# Reading an Antibody Interface on a Winged Helix-Turn-Helix Regulator

The target is a winged helix-turn-helix transcriptional regulator from Actinomycetes, a member of a fold family that commonly binds DNA. The site sets a mixed chemical problem. Arginines R49, R68, R72 and R75 offer positive charge, S64 and T65 offer polar groups, M57, A58 and I59 form a greasy patch, and the strands around G82 and G87 expose backbone. How should an antibody divide its side chains among these demands?

Both the structures and the verdicts here are computed: each judgement of binding comes from scoring a predicted interface, not from an experiment.

Target sequence: MLQVHEALHCDRGVSTLTAVTGQPAYQQVADDLRSKILNGTYPVEKETRLPSTTDLMAIYDVSSTVVRAAIRELRTEGVVAGQPGKGVYVIKAPSQPDIGPDALDRVENLEREVEQLRRRVADLETERGGSGPSGP

Starting design, heavy-chain then light-chain variable domain: VH: QVQLVQSGAEVKKPGASVKVSCKASGYTFTDHAITWVRQAPGQGLEWMGWIAPEYGIANYAQRLQGRVTMTTDTSTSTAYMELRSLRSDDTAVYYCARVSHEGYYEEHPYFDPWGQGTLVTVSS VL: DIQMTQSPSSLSASVGDRVTITCRASQSIDGDLNWYQQKPGKAPKLLISAASNLQSGVPSRFSGSGSGTDFTLTISSLQPDDFATYYCQQTWRLHVTFGQGTKLEIK

Predicted starting complex, target first:
């Protein structure tokens, strides 16, 4: 339990949300909350309350605006509902992440493009560094 | 009635540590973060950090990173702030406060209530 | 960190005056701006949350406005009880910052 909590907090909050995908931060937060609802961290049971805005800001290291946008996305899906003075509650299981054929294809294409760009950067760095020394 | 009651005044020498307690009552302790704010004599408010009791998450002001530790004991509904390697310019009143919210989708955090303050004097 | 700059740093005014204190953020904080009042020897007291939400028990002569980077606290008719120092605070980021304070003295 403690190791799982620390890993989710430390490994997922900072480096995973901001580094790699190009996806807006609020969407990454919403995706992670969906995963936690599905895996039972915030179970779809009566009156399960999500962490507060301040707590979510700490968990994900994001602004209050990002947290609010993420919650708004979940509300638009019908996954959460708010009660005045009571907070935000899970009311419905989120849709499974869209890992349909189109999403998988896009991930594969992006991975190929990133690898191609990495090769081009490496080639450019070699040309800049190599043009000097290789000029003998 | 929501209350935060802090430990009493302390006098310390430079290089020592101090640990201030903040006992919460009148609400579910794990529903709210606790924050710490200090105020040197005649000066403004300086945020030190905060801790979320339910998740064990603490964040510290960069100026104090490495010298401050915030903890909670949920069984006693008590938050603690420890400041190490004390210097004379750490002389201040130290406040705890509850991080509260308003709204239900667009919550806006604020500090309310505050503890009564704990004077820490650092002198030779 | 987001810097919060209050203006003025100190102010003398008479009972009945309209007083305006401003707070400027170094970047947009939307509406996540709070105002506190502090009297000597006492803990700060929340007056206004979320830029404009007057707290229960706070006299209606206090009001707040603004969004983005520029915020204002207004006291419409100054009373003797309003002698205090006023602080703005942003909570848009976890690293909370306060303005430097505005000391209000009654002439």

Residues are numbered sequentially along each chain. Each design is compared with the running best, which at first is the starting design.

## Loop tips over R49, G82 and A58

What happens if heavy-chain D31N is joined with light-chain R93L? Heavy-chain D31 forms a salt bridge with the target's R49, and light-chain R93 packs on the target's S63. The design scores below the running best, which stays unchanged. The model does not place the variant firmly, so no new contacts can be read. Losing the negative charge facing R49 may contribute, though the two substitutions are not separated.

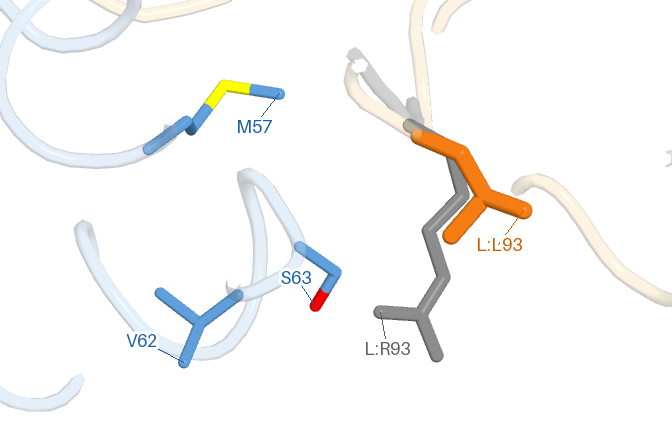
Light-chain R93L laid onto the earlier design's pose, with the old side chain gray, the new one orange and the target's M57, V62 and S63 blue. Each close-up shows one of several predicted models, with close polar atoms joined by dashes; only those that persist from model to model count as bonds in the text.

What if heavy-chain Y105E/E106S is made? Y105 packs on the target's R75, A81 and G82 and hydrogen-bonds to the backbone of G82; E106 has no steady contact. Computed binding goes down, and neither substitution is kept. Again the pose is uncertain. One possible factor is that E106S removes an acid from a loop facing a base-rich surface, but the contacts cannot settle it.

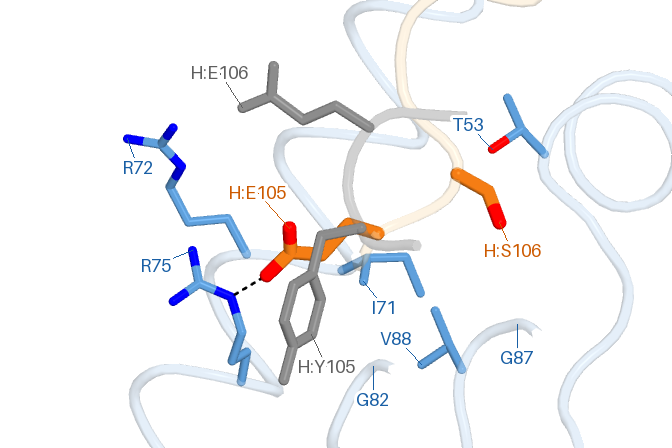
Heavy-chain Y105E/E106S near the target's T53, I71, R72, R75, G82, G87 and V88.

Can heavy-chain Y55F and light-chain L94I replace close relatives? Y55 packs on the target's P51 and D55, and L94 packs on A58. The pair is disfavored by the calculation, so the running best stands. With no reliable pose, the cause stays open; Y55F does remove a polar hydroxyl, while L94I only changes the shape of a greasy side chain.

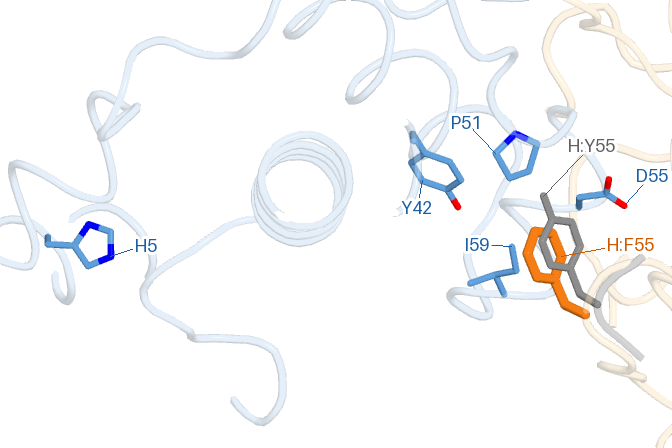
Heavy-chain Y55F near the target's H5, Y42, P51, D55 and I59.

## R75, M57 and the polar patch by R68

How does heavy-chain Y105E fare beside light-chain V96F? Y105 has the contacts with R75, A81 and G82 described above, while V96 touches nothing steadily. Predicted binding is far stronger, and both substitutions are carried forward. E105 now forms a salt bridge with the target's R75 and packs on R75 and V88; F96 packs on T54 and M57. Opposite charge and added greasy surface both suit their neighbors, but the gain belongs to the pair.

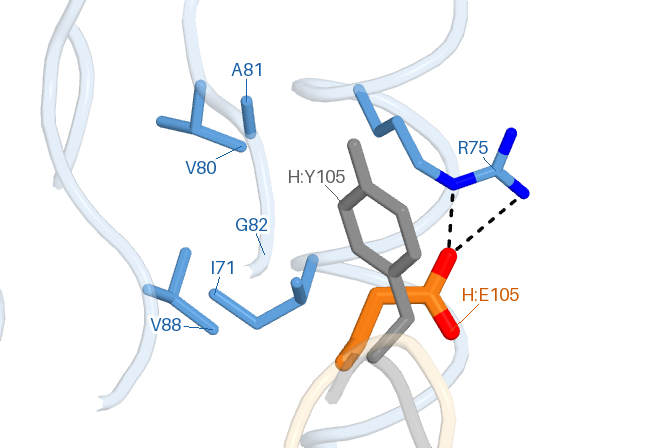
Heavy-chain Y105E near the target's I71, R75, V80, A81, G82 and V88.

What do light-chain D32Y and L94E do to this design? D32 hydrogen-bonds to the target's S64 and forms a salt bridge with R68; L94 packs on A58. The result scores far below the running best and is dropped. No dependable pose emerges. The likely trouble is charge: D32Y removes an acid facing an arginine, and L94E puts one against a greasy alanine.

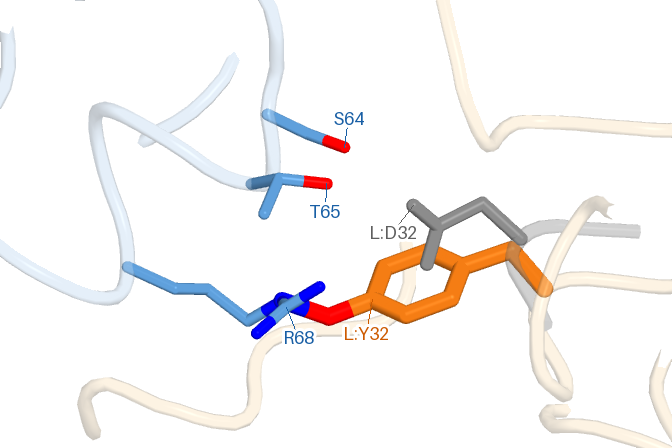
Light-chain D32Y near the target's S64, T65 and R68.

What does heavy-chain H108Y change on its own? H108 makes only marginal contact with the target's R68. Predicted binding is stronger, and Y108 joins the running best. It now packs on R68, and the backbone of heavy-chain T30 gains a hydrogen bond to R49. A broad aromatic ring probably covers the arginine better than histidine does.

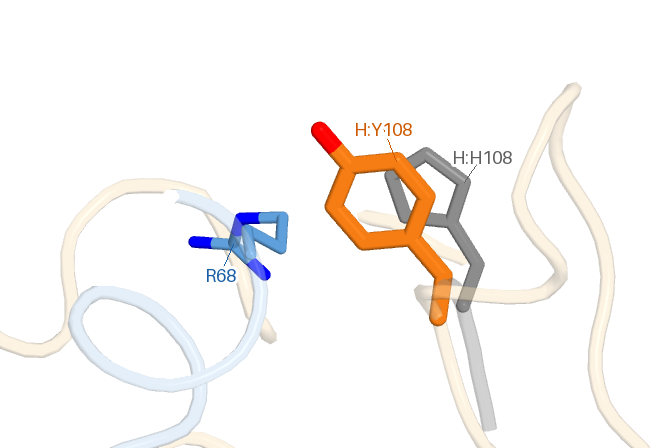
Heavy-chain H108Y near the target's R68.

## The acidic stretch of the heavy chain's third loop

What if the neighboring heavy-chain E107 becomes arginine, E107R? E107 packs on the target's R68. Computed binding goes down by a large margin, and E107 is retained. R107 still packs on R68, but two positive charges now sit close together, a likely source of strain. Heavy-chain E105 gains packing on V88, while E106 loses its packing on P84 and its hydrogen bond to the backbone of G85, and the T30 bond to R49 disappears.

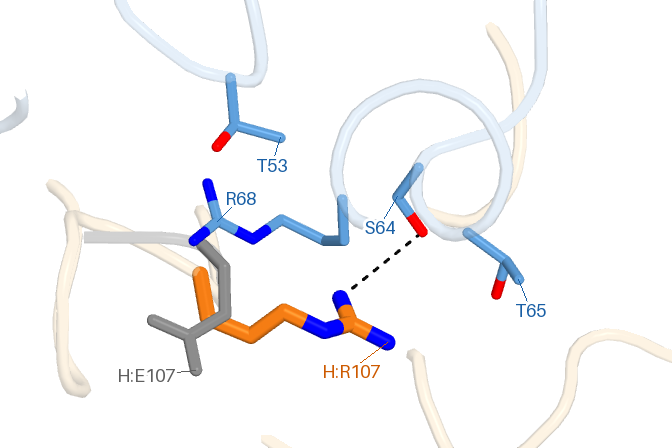
Heavy-chain E107R, with the old binder laid onto the new pose, near the target's T53, S64, T65 and R68.

Is a shorter acid, heavy-chain E106D, compatible with light-chain D32N? E106 packs on the target's P84 and G87, its side chain hydrogen-bonds to the backbone of G85, and its own backbone bonds to T53. D32 pairs with S64 and R68. The design scores far below the running best, which is unchanged. D106 keeps the T53 bond and the G87 packing, and bonds to the backbone of G87, but loses P84 and G85. N32 hydrogen-bonds to S64 and R68, yet a neutral amide cannot supply a salt bridge, which may matter most.

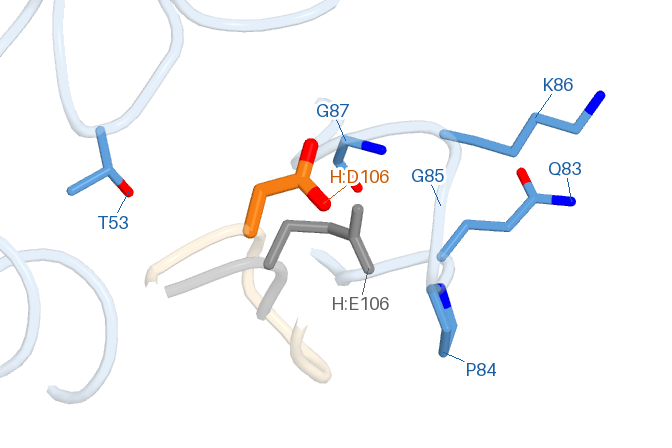
Heavy-chain E106D near the target's T53, Q83, P84, G85, K86 and G87.

## Aromatic positions across the interface

Are heavy-chain Y104 and light-chain F96 needed as rings? The substitutions are Y104T and F96L. Y104 only grazes the target's G82, while F96 packs on T54 and M57. Predicted binding is about level, and the running best is kept. T104 grazes G82 and Q83, and L96 has no steady contact. New packing by heavy-chain H101 on T53 and T54, and by P109 on T54, may compensate.

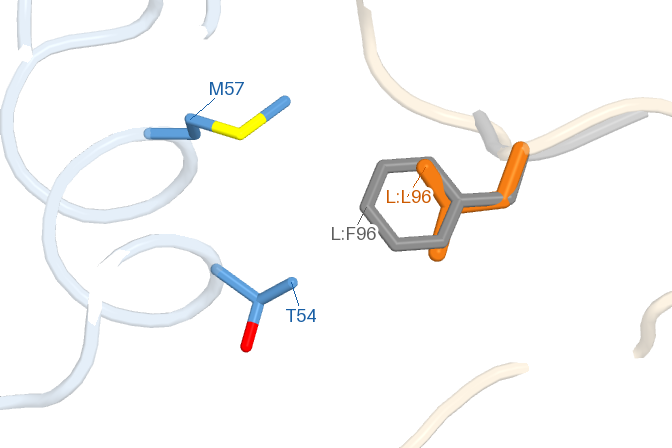
Light-chain F96L near the target's T54 and M57.

What if heavy-chain E107R is combined with light-chain F96Y? E107 packs on the target's R68, and F96 on T54 and M57. This pair is strongly disfavored by the calculation and goes no further. The model gives no trustworthy pose. E107R alone was also far worse, so like charge near R68 is a reasonable suspect; the effect of F96Y remains unknown.

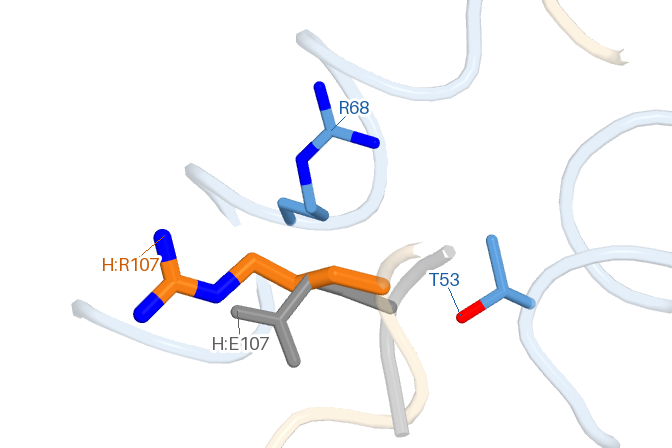
Heavy-chain E107R near the target's T53 and R68.

How do heavy-chain Y55N and Y108F behave together? Y55 packs on the target's Y42 and P51 and hydrogen-bonds to the backbone of R49; Y108 packs on R68. The design lands far below the running best, and both tyrosines stay. N55 merely brushes D55, whereas F108 still packs on R68. Heavy-chain Y104 gains contacts with G82 and P84, but T30 loses its bond to R49 and E106 its packing on P84. The smaller, non-aromatic N55 is the likelier weakness, though the pair does not prove it.

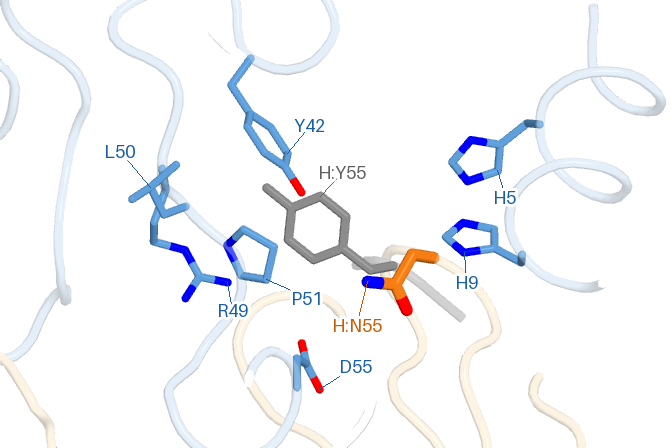
Heavy-chain Y55N near the target's H5, H9, Y42, R49, L50, P51 and D55.

## S64, T65 and the strand backbone

What happens when heavy-chain E107R meets light-chain W92N? E107 packs on the target's R68. W92 packs on S63, shares a backbone-to-backbone hydrogen bond with S64 and bonds to T65. Predicted binding is stronger, and both substitutions enter the running best. The pose shifts: R107 packs on G87 while its backbone bonds to R68. N92 keeps the backbone pairing and bonds to S64 and T65, a natural match of polar groups. Heavy-chain E105 gains packing on A81 and a bond to the backbone of G82, and Y104 packs on P84, while E106 gives up its contacts with T53, P84 and G85. The improvement belongs to the combination.

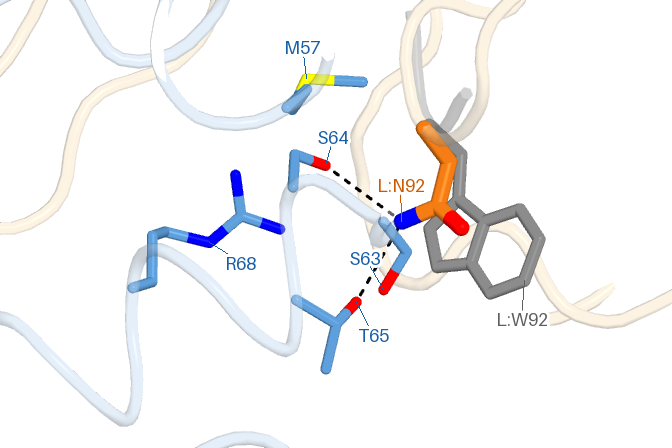
Light-chain W92N near the target's M57, S63, S64, T65 and R68.

Can heavy-chain H101E/E105L redistribute the charge? H101 packs on the target's T54 and bonds to its backbone. E105 has a salt bridge with R75, a bond to the backbone of G82, and packing on R75, A81 and G82. The score is essentially unchanged, so the substitutions are not adopted. E101 bonds to the backbone of T53 and T54 and packs on S52 and T53; L105 packs on I71, R75 and A81. Greasy contact and new polar bonds may offset the lost salt bridge.

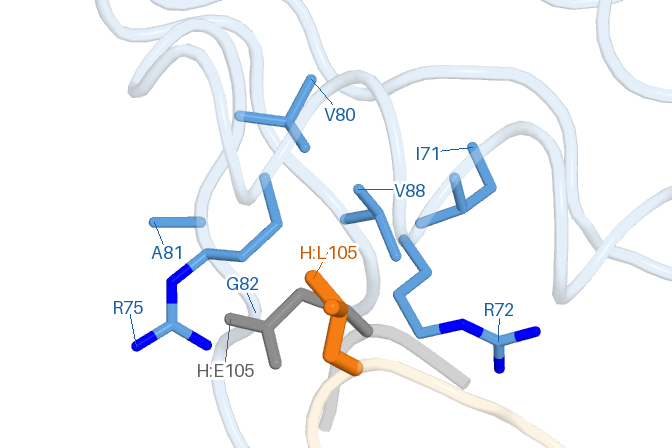
Heavy-chain E105L near the target's I71, R72, R75, V80, A81, G82 and V88.

## The heavy chain's second loop and its partners

What does a positive charge do at heavy-chain I57, in I57K? I57 packs on the target's D55 and I59. Computed binding barely moves, and I57 remains. K57 forms a salt bridge with the target's D11, while Y55 loses its bond to the backbone of R49. A new charge pair probably balances the lost greasy packing.

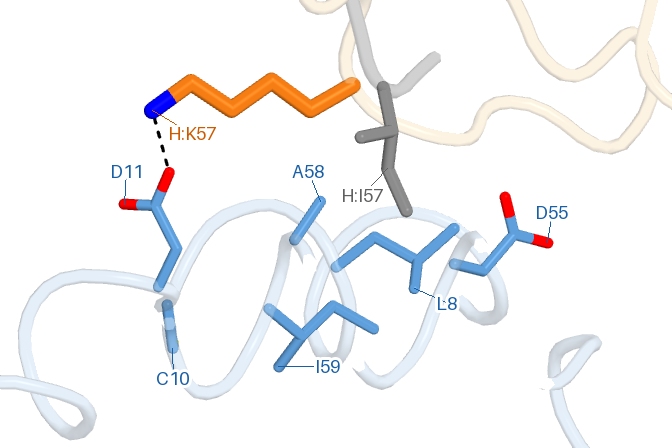
Heavy-chain I57K near the target's L8, C10, D11, D55, A58 and I59.

What if heavy-chain I57A is paired with light-chain D32N? I57 packs on D55 and I59; D32 bonds to S64 and forms a salt bridge with R68. The design scores far below the running best and is set aside. Its pose is not reliable. Less greasy surface and a lost negative charge could both hurt, and their shares are unknown.

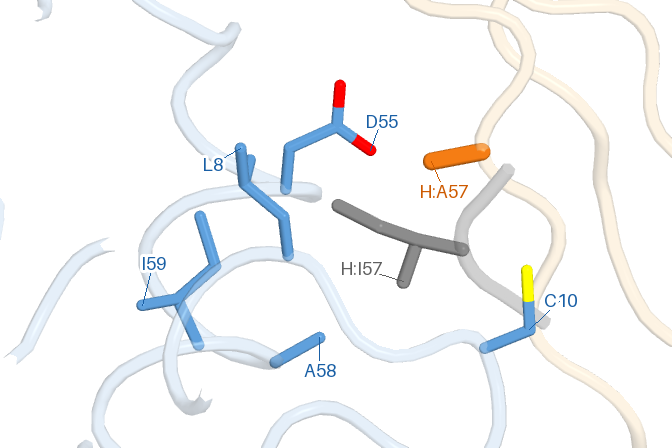
Heavy-chain I57A near the target's L8, C10, D55, A58 and I59.

Does heavy-chain E54S alter the balance at R49? E54 forms a salt bridge with that target arginine. The calculation finds no real difference, and E54 is retained. S54 makes no steady contact, and E105 also loses its salt bridge with R75. Why the score holds is not evident from the contacts; heavy-chain D31, another acid at R49, may cushion the loss.

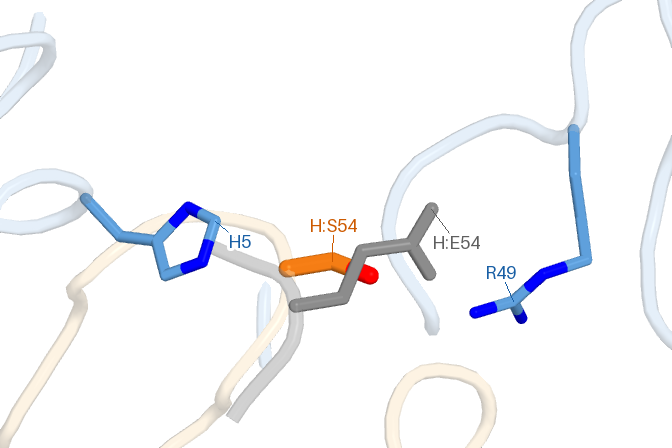
Heavy-chain E54S near the target's H5 and R49.

What of heavy-chain Y108Q with light-chain D32E? Y108 packs on the target's R68, and D32 contacts S64 and R68. Predicted binding is far weaker, and neither substitution is kept. E32 preserves both the hydrogen bond and the salt bridge, but Q108 has no steady contact. Heavy-chain H101 loses its bond to the backbone of T54, and E105 its packing on R75 and A81. Losing the aromatic ring is the likelier cause, although the pair leaves doubt.

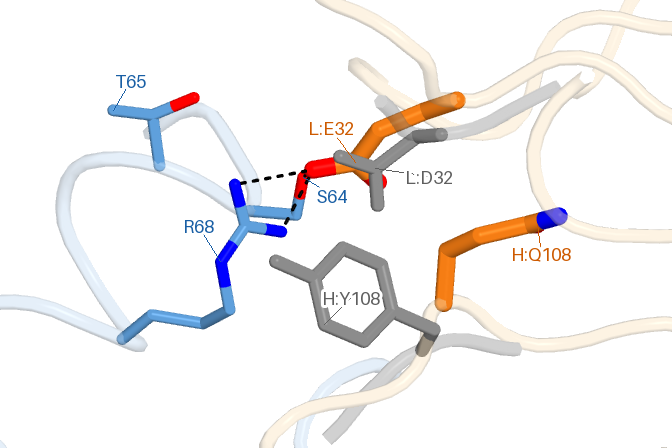
Light-chain D32E and heavy-chain Y108Q near the target's S64, T65 and R68.

The overall best is therefore the design with heavy-chain Y105E/E107R/H108Y and light-chain W92N/V96F, predicted to bind far more strongly than the starting design.

Final design, heavy-chain then light-chain variable domain: VH: QVQLVQSGAEVKKPGASVKVSCKASGYTFTDHAITWVRQAPGQGLEWMGWIAPEYGIANYAQRLQGRVTMTTDTSTSTAYMELRSLRSDDTAVYYCARVSHEGYEERYPYFDPWGQGTLVTVSS VL: DIQMTQSPSSLSASVGDRVTITCRASQSIDGDLNWYQQKPGKAPKLLISAASNLQSGVPSRFSGSGSGTDFTLTISSLQPDDFATYYCQQTNRLHFTFGQGTKLEIK

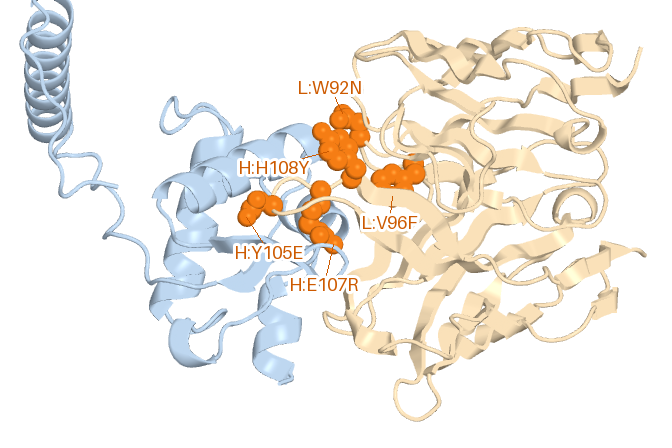
The whole final complex, with the target pale blue, the binder pale orange and the side chains that differ from the start shown as orange spheres.

## What this target wants from a binder

The predictions favor acids facing the target's arginines. Light-chain D32 is the clearest case: designs replacing it with asparagine or tyrosine all fall far, though always with a partner substitution. Glutamate keeps its contacts, but its only design also falls. Heavy-chain E105 suits R75, yet leucine holds level when H101E accompanies it. At R49, heavy-chain E54 appears dispensable by itself.

At heavy-chain 108, an aromatic side chain over R68 is favored; H108Y is the clean test. Heavy-chain Y55 also looks worth keeping, since both designs that replace it score lower. Near M57 and A58, greasy side chains fit: light-chain L94 is best left alone, while F96 helps alongside E105 but can become leucine in company with Y104T. Heavy-chain I57 tolerates lysine, which finds D11; alanine appears only in a failing pair.

Near S64 and T65, a polar residue such as light-chain N92 fits well. Heavy-chain 107 depends on its surroundings: arginine is far worse alone, yet belongs to a better design with N92, where the pose shifts. The predictions advise against removing acids beside R68, adding positive charge there without such a rearrangement, or placing a charge against A58.